Interviewer: What is the starting design, and how does it sit on its target, the archease from Actinomycetes?

The target sequence is MGRRPARGHRRVPHTADVRIEAWAPDREGCVAQAVAALVDSFVDPGRAEPDGRAAFRLPAGEDPDLLVGVLDEVIFRLETEGVLPLATEVRPTDDGGLRVEWRIVHADAVEATGAVPKAVSLHGLRFAPDGDGWSCAVTLDV

The starting binder is VSLYDFRLMMRYISFLKDDPKKQKKLAEKLREKYGGVVEDVPGFDINSPESIEFYKKQYEKDFKHPPSFKAFREIFLEVKNQ

Predicted structure:
């Protein structure tokens, strides 16, 4: 048994959530920035160049559902196809959903710098107009 | 299970649509642990909120103890990586 110093602190190893924030002049740009924030939370893209494309749609939904759906797709594609988006374009669809276009890279081509997120948490989720633009805050379960 | 958790679950299931061996293994593990099954179904339209809601209700009836999305995803990854 050891004697603890009279004063000190430490970080206790355990699973920890990561929180990301993003903002942009419009909703679609904020979603694109949120994708970038998610990716940057656990990789350094460095000088990696995109070497593929992907696209998908989300059905009509409320703004927070649309944001989570896009971020969920990042995790899904990483886990199933081993790819990450390096560039994101987002546009609304006529039915109230989103269309997302990505330029992608294989995850092996970028350096991991953090824990890979397992899921997007709904705890503390915010996505709304903020001043003259939009902002979001998202917690990731790592 | 929320509406978008269910939609995401169905995305994962559809990834295995051309691998009936892994589909069967996933169904077996879910049945063993949670008393139910969720499978790719021909009538499901992932781009239709009405379709998602309809099949989500069937999913909730089919499980004795429905897994959370995180629990489902862990089993999916076990099967995928075998």
């Amino acid at each position: 048994m050891g004697r603890r110093p009279a004063r000190g602190h430490r970080r206790v190893p355990h699973t920890a959530d990561v929180r990301i924030e993003a903002w942009a002049p419009d909703r679609e740009g904020c979603v694109a920035q949120a994708v970038a924030a998610l990716v940057d939370s656990f990789v350094d893209p460095g000088r990696a160049e995109p070497d593929g494309r992907a696209a998908f749609r989300l059905p009509a939904g409320e703004d927070p559902d649309l944001l989570v759906g896009v971020l969920d797709e990042v995790i899904f594609r990483l886990e199933t196809e081993g790819v990450l988006p390096l560039a994101t374009e987002v546009r609304p669809t006529d039915d109230g959903g989103l269309r997302v276009e990505w330029r992608i890279v294989h995850a092996d081509a970028v350096e991991a710098t953090g824990a890979v997120p397992k899921a997007v948490s709904l705890h503390g989720l915010r996505f709304a107009p903020d001043g003259d633009g939009w902002s979001c805050a998202v917690t990731l379960d790592v | 299970v929320s509406l978008y958790d269910f939609r995401l679950m169905m995305r994962y299931i559809s990834f295995l649509k051309d691998d009936p061996k892994k589909q069967k293994k996933l169904a077996e593990k879910l049945r063993e642990k949670y008393g139910g099954v969720v499978e790719d179904v021909p009538g499901f339209d992932i781009n239709s909120p009405e379709s998602i809601e309809f099949y989500k209700k069937q999913y909730e009836k089919d499980f004795k103890h429905p897994p959370s999305f995180k629990a489902f995803r862990e089993i999916f990854l076990e099967v995928k990586n075998q």

Designer: It is an 82-residue helical minibinder, and the predictions find no definite placement for it on the target. All the structures and binding effects here are computed, and it would take experiments to confirm them. Each mutant is compared with the incumbent, meaning the best design so far.

Interviewer: What does R73T do, in the binder's fourth helix?

Designer: It is expected to hurt. A long, positive side chain gives way to a short, neutral one that suits a helix less well. Neither version docks reliably, so I can't tie the loss to a contact.

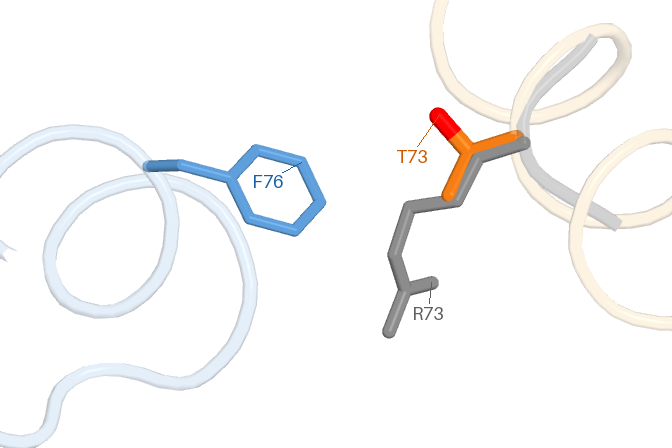
Binder substitution R73T near target F76, with the old binder laid onto the new pose, the old side chain gray, the new one orange and the target residue blue. These views use one predicted model apiece and draw its polar contacts as dashes; the discussion ignores those that don't recur across predictions.

Interviewer: And R7M, in the first helix?

Designer: Computed binding goes down. Methionine keeps much of arginine's length but has no charge and donates no side-chain hydrogen bonds. The binder's position stays uncertain.

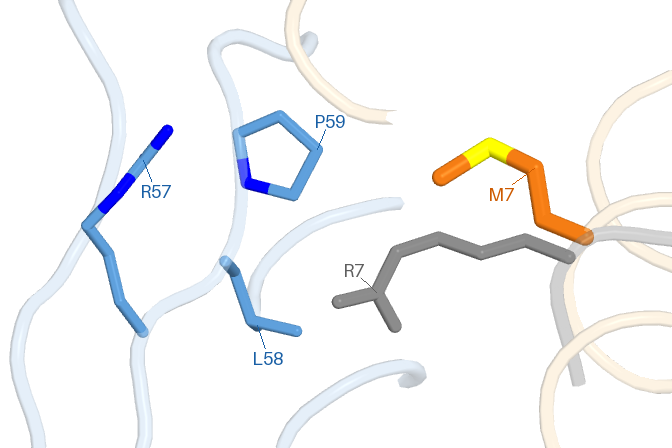
Binder substitution R7M with target R57, L58 and P59.

Interviewer: What about the same exchange a turn further along, R11M?

Designer: That is computed to be unfavorable. It offers a flexible, greasy surface in place of a charge, but no settled interface emerges.

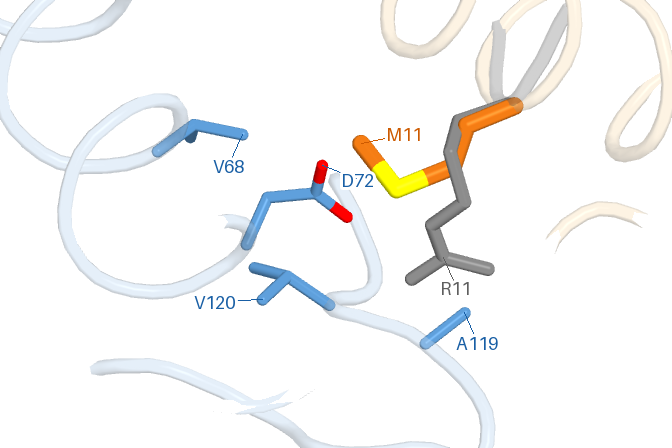
Binder substitution R11M with target V68, D72, A119 and V120, the old binder overlaid on the new pose.

Interviewer: How does a branched side chain fare there, in R11I?

Designer: The modelled interaction gets weaker. Isoleucine is hydrophobic like methionine, though stiffer, and it too leaves the binder without a clear place to sit.

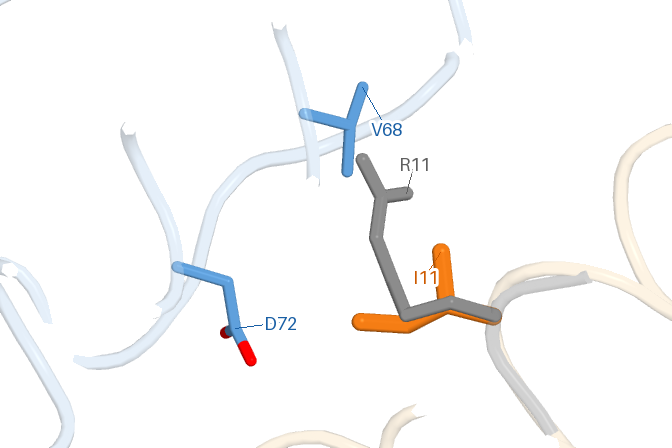
Binder substitution R11I with target V68 and D72, the old binder overlaid on the new pose.

Interviewer: And a polar one, in R11Q?

Designer: It is expected to hurt as well. Glutamine can form hydrogen bonds, but the docking remains unresolved. Methionine, isoleucine and glutamine all remove the positive charge, which hints that the charge matters at this position.

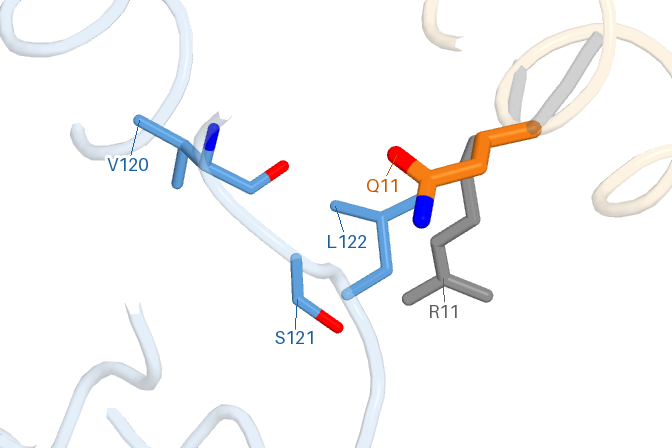
Binder substitution R11Q with target V120, S121 and L122, the old binder overlaid on the new pose.

Interviewer: What happens with F76H, in the binder's fourth helix?

Designer: Computed binding drops. The ring becomes smaller and more polar, but without a dependable complex, contacts can't explain the result.

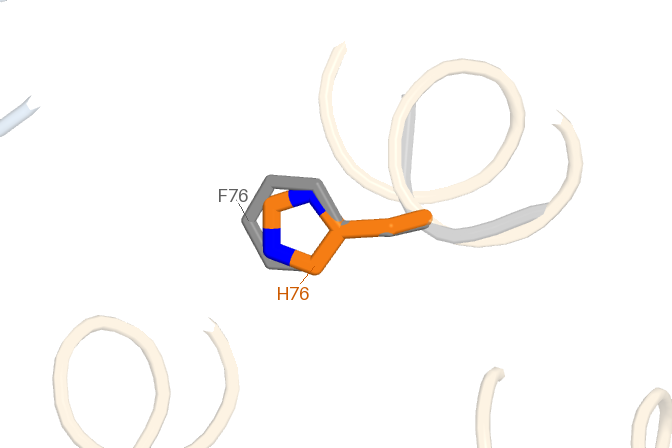
Binder substitution F76H, the old binder overlaid on the new pose, with no target residue near enough to draw.

Interviewer: Back in the first helix, what about Y12V?

Designer: The substitution is computed to be unfavorable. Valine gives up both the aromatic ring and the hydroxyl, and reaches much less far. Where this mutant would bind is unclear.

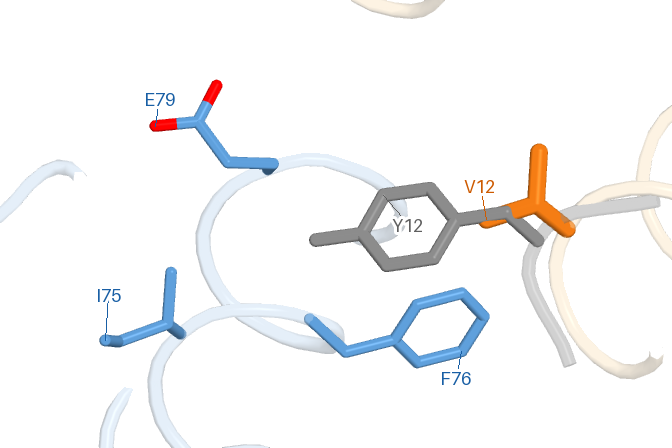
Binder substitution Y12V with target I75, F76 and E79.

Interviewer: Suppose the binder's F76 gains a hydroxyl, as F76Y.

Designer: The modelled interaction weakens, again with no reliable placement. Tyrosine and histidine are both more polar than phenylalanine, so this position may prefer a purely hydrophobic ring.

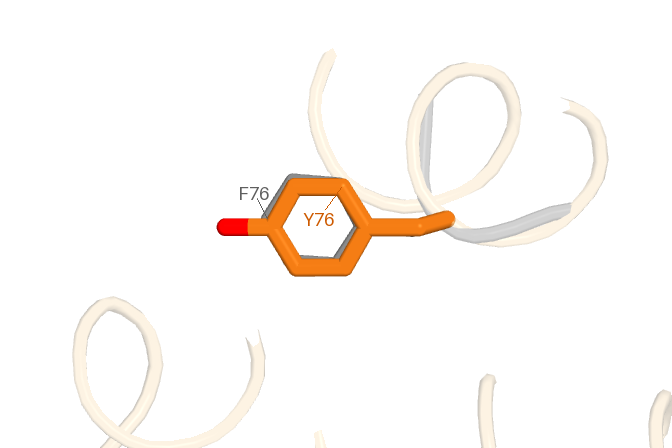
Binder substitution F76Y, the old binder overlaid on the new pose, with no target residue close enough to show.

Interviewer: How does R7V compare with the incumbent?

Designer: Computed binding goes down, and the binder still finds no definite site. Both a long and a short hydrophobic side chain do worse than arginine here, suggesting that its polar tip is useful.

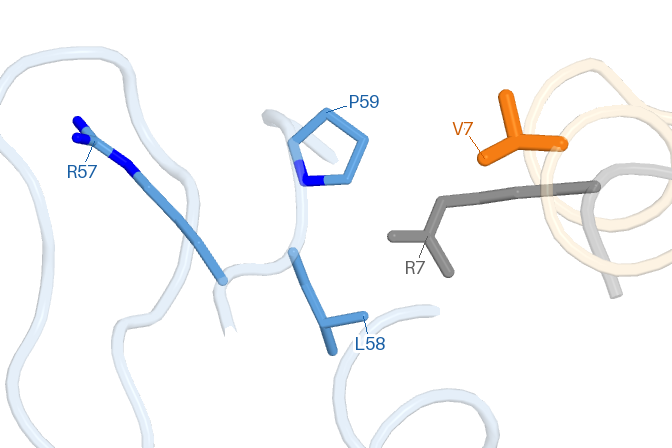
Binder substitution R7V with target R57, L58 and P59.

Interviewer: And Y12M?

Designer: That is expected to hurt. Methionine reaches further than valine but likewise lacks the ring and hydroxyl, and there is no trustworthy interface to inspect. The starting design remains the incumbent.

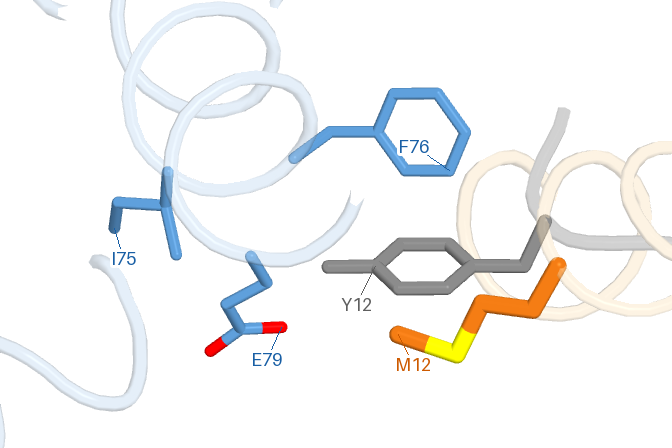
Binder substitution Y12M with target I75, F76 and E79.

Interviewer: What does F15N do, further along the first helix?

Designer: Computed binding goes up. The binder now takes a well-defined position, with its N15 resting against F76 and T80 on a target helix. Perhaps the small, polar amide fits beside them where the bulky ring does not, though that is an inference. F15N is carried forward in the new incumbent.

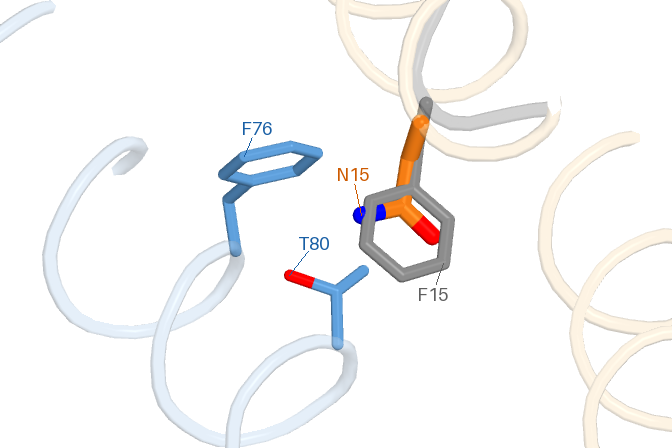
Binder substitution F15N with target F76 and T80.

Interviewer: On that background, what about R7I?

Designer: The modelled interaction gets much weaker. In the incumbent, binder R7 only grazes target R57, L58 and P59, yet with isoleucine the defined placement disappears. Such light contact doesn't explain so large a loss, although the direction agrees with methionine and valine at this position.

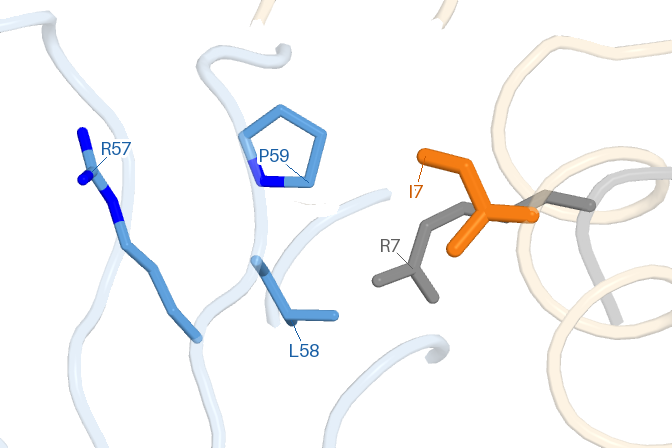
Binder substitution R7I with target R57, L58 and P59.

Interviewer: And P49M, in the third helix?

Designer: Computed binding is essentially unchanged. Proline and methionine each lie against P59 in a target loop, so this contact seems to tolerate quite different nonpolar shapes. The incumbent keeps its proline.

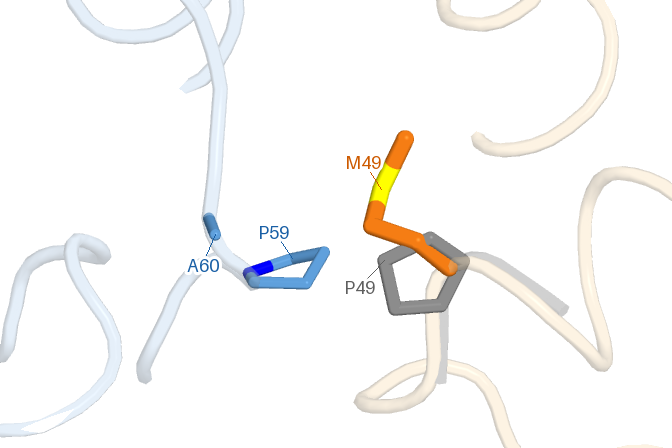
Binder substitution P49M with target P59 and A60.

Interviewer: What comes of reversing a charge with R73E?

Designer: It is computed to be strongly unfavorable. Binder R73 lies against target E79 and K118, forming a salt bridge with the glutamate and a hydrogen bond to the lysine's backbone. The mutant no longer docks convincingly. A glutamate can't donate that hydrogen bond and would probably repel target E79. The earlier threonine, short and neutral, couldn't supply the salt bridge either.

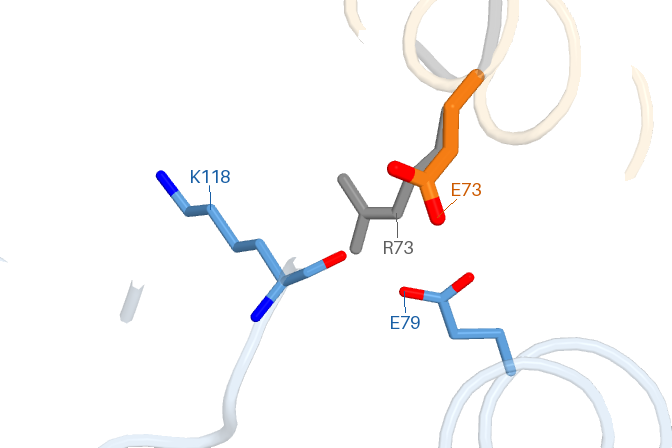
Binder substitution R73E with target E79 and K118, the mutant laid onto the earlier design's pose.

Interviewer: What about R11K, in the first helix?

Designer: That is expected to help. Binder R11 forms a salt bridge with target E73 and leans on target F76, but it also sits near the positive target R77. Lysine keeps the bridge and the packing without that close approach of like charges, which plausibly explains the gain. The neutral replacements tried earlier could not make the bridge.

Elsewhere, binder K80 comes into contact with target T80, while binder P49 loses touch with target P59. The incumbent now carries F15N and R11K.

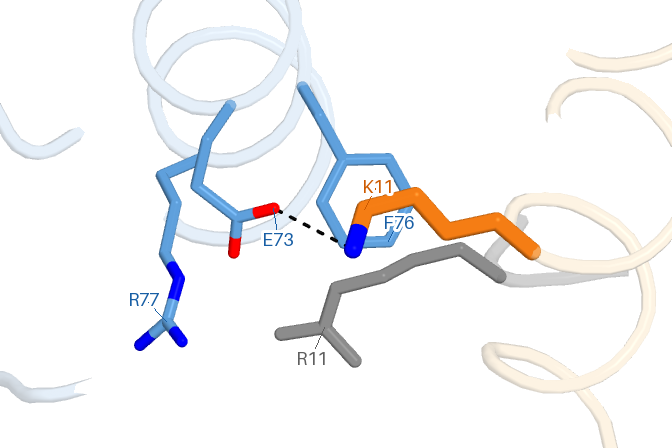
Binder substitution R11K with target E73, F76 and R77.

Interviewer: How does L8Y fare, on the same helix?

Designer: Computed binding falls sharply. Binder L8 nestles against target D72, and with tyrosine there the binder has no settled position. The likely reason is that the space can't accommodate a long, rigid ring.

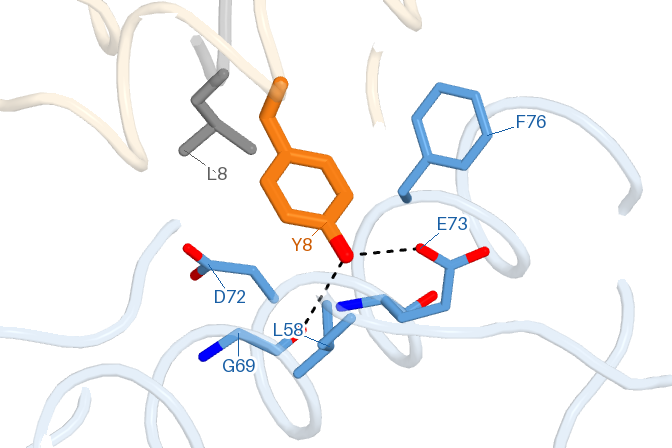
Binder substitution L8Y with target L58, G69, D72, E73 and F76.

Interviewer: And Y4R, near the start of that helix?

Designer: The modelled interaction gets much stronger. Binder Y4 touches target V68, D72 and L122, with a hydrogen bond to D72. Arginine gives up L122 but still lies along V68, makes a salt bridge with D72 and donates a hydrogen bond to the backbone of target V120. It seems well matched to this spot, with a hydrocarbon stem for the valine and a charged tip for the acid and the backbone.

Other contacts appear too: binder R7 settles against target P59, binder Y12 meets target T80, and binder K80 hydrogen-bonds to that threonine's backbone. Y4R joins F15N and R11K in the incumbent.

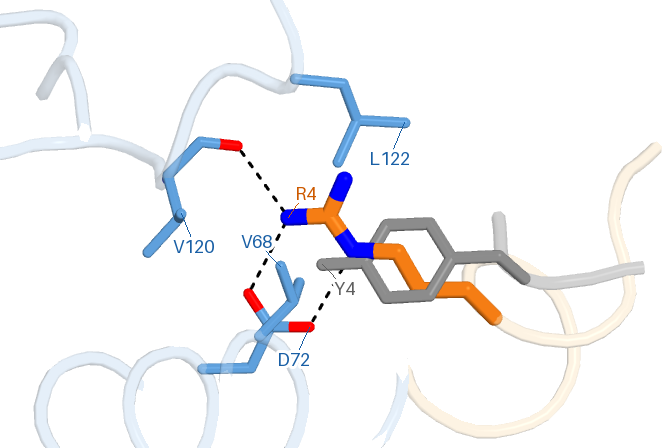
Binder substitution Y4R with target V68, D72, V120 and L122.

Interviewer: What does L8I do?

Designer: It is expected to hurt a great deal. Isoleucine still touches target D72, as leucine does, but binder N15 loses its contact with target F76, and binder K80 loses its hydrogen bond to the backbone of target T80. Moving the branch closer to the main chain may nudge the helix enough to loosen distant contacts. Taken with the tyrosine mutant, this suggests that both size and shape matter here.

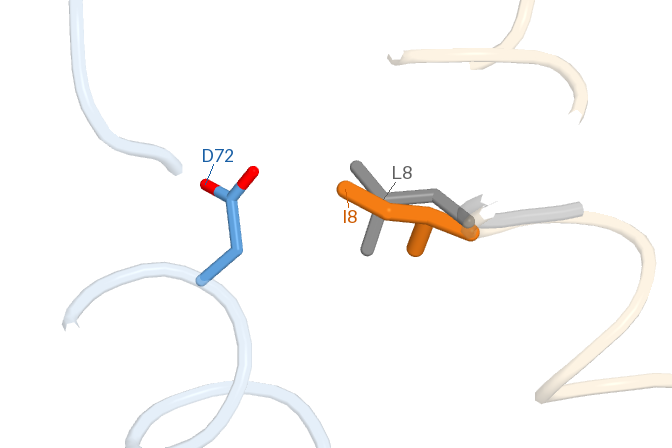
Binder substitution L8I with target D72.

Interviewer: And Y12H?

Designer: This one is computed to be highly unfavorable. Binder Y12 rests against target F76 and T80 and hydrogen-bonds to target E79, whereas histidine keeps only the contact with F76. The binder also shifts, and its R73 comes away from target K118. Histidine is probably too short to do tyrosine's job, and valine and methionine also lack that combination of a broad ring and a far-reaching hydroxyl.

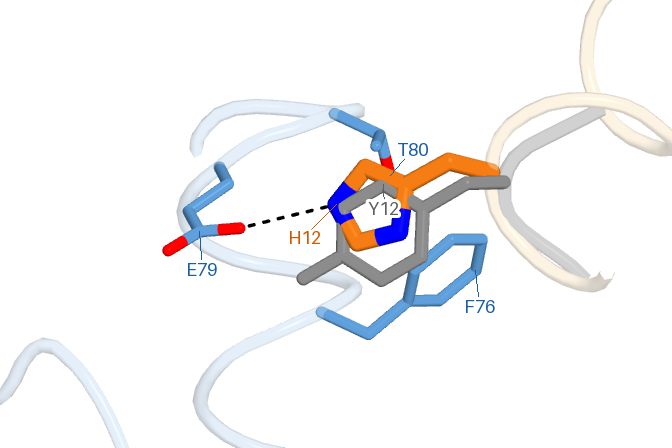
Binder substitution Y12H with target F76, E79 and T80.

Interviewer: Which design comes out best overall?

Designer: The one carrying Y4R, R11K and F15N. Its computed binding is far better than that of the starting design, and its interface is predicted with confidence.

Its sequence is VSLRDFRLMMKYISNLKDDPKKQKKLAEKLREKYGGVVEDVPGFDINSPESIEFYKKQYEKDFKHPPSFKAFREIFLEVKNQ

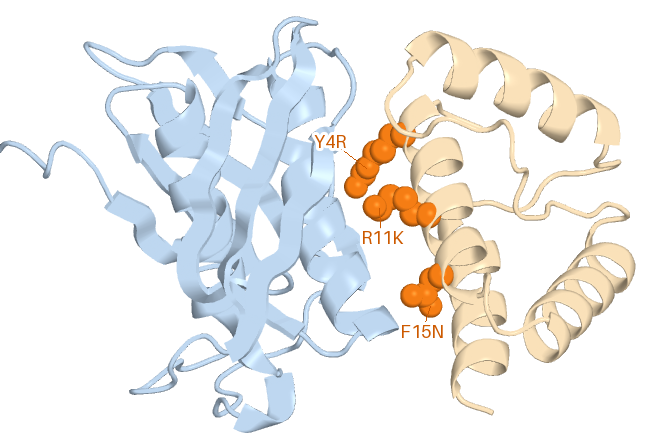
The whole final complex, with the target pale blue, the binder pale orange and the side chains from Y4R, R11K and F15N as orange spheres.

Interviewer: So what does this target want from a binder?

Designer: The predictions favor positive side chains facing the acidic D72, E73 and E79 on the target's helical surface, with close packing around its F76 and T80.

The binder's first helix carries most of that interface. Position 4 favors arginine, which reaches target D72 and the backbone of V120. Position 7 also favors arginine, which in the final model touches target P59 and hydrogen-bonds to the backbone of R57. Position 8 suits leucine, against target D72, and position 11 suits lysine, which pairs with target E73 without crowding R77. Position 12 favors tyrosine, for ring packing and a hydrogen bond to target E79, while position 15 does better with a compact asparagine than with phenylalanine.

The fourth helix supports it. Binder R73 makes a salt bridge with target E79, binder L77 touches the same glutamate, and binder F76 and K80 meet target T80, though L77 and K80 are never varied. Binder P49, back against target P59 in the final model, looks more forgiving.

Interviewer: And what should a designer avoid?

Designer: The predictions disfavor removing the binder's positive charge at 7, 11 or 73, and especially reversing it at 73. They also go against a bulky ring or an early branch at 8, losing the tyrosine at 12 and, more tentatively, a polar ring at binder position 76. What they favor is charge placed to meet the target's acids while staying clear of its R77, backed by side chains shaped to fit closely along its helix.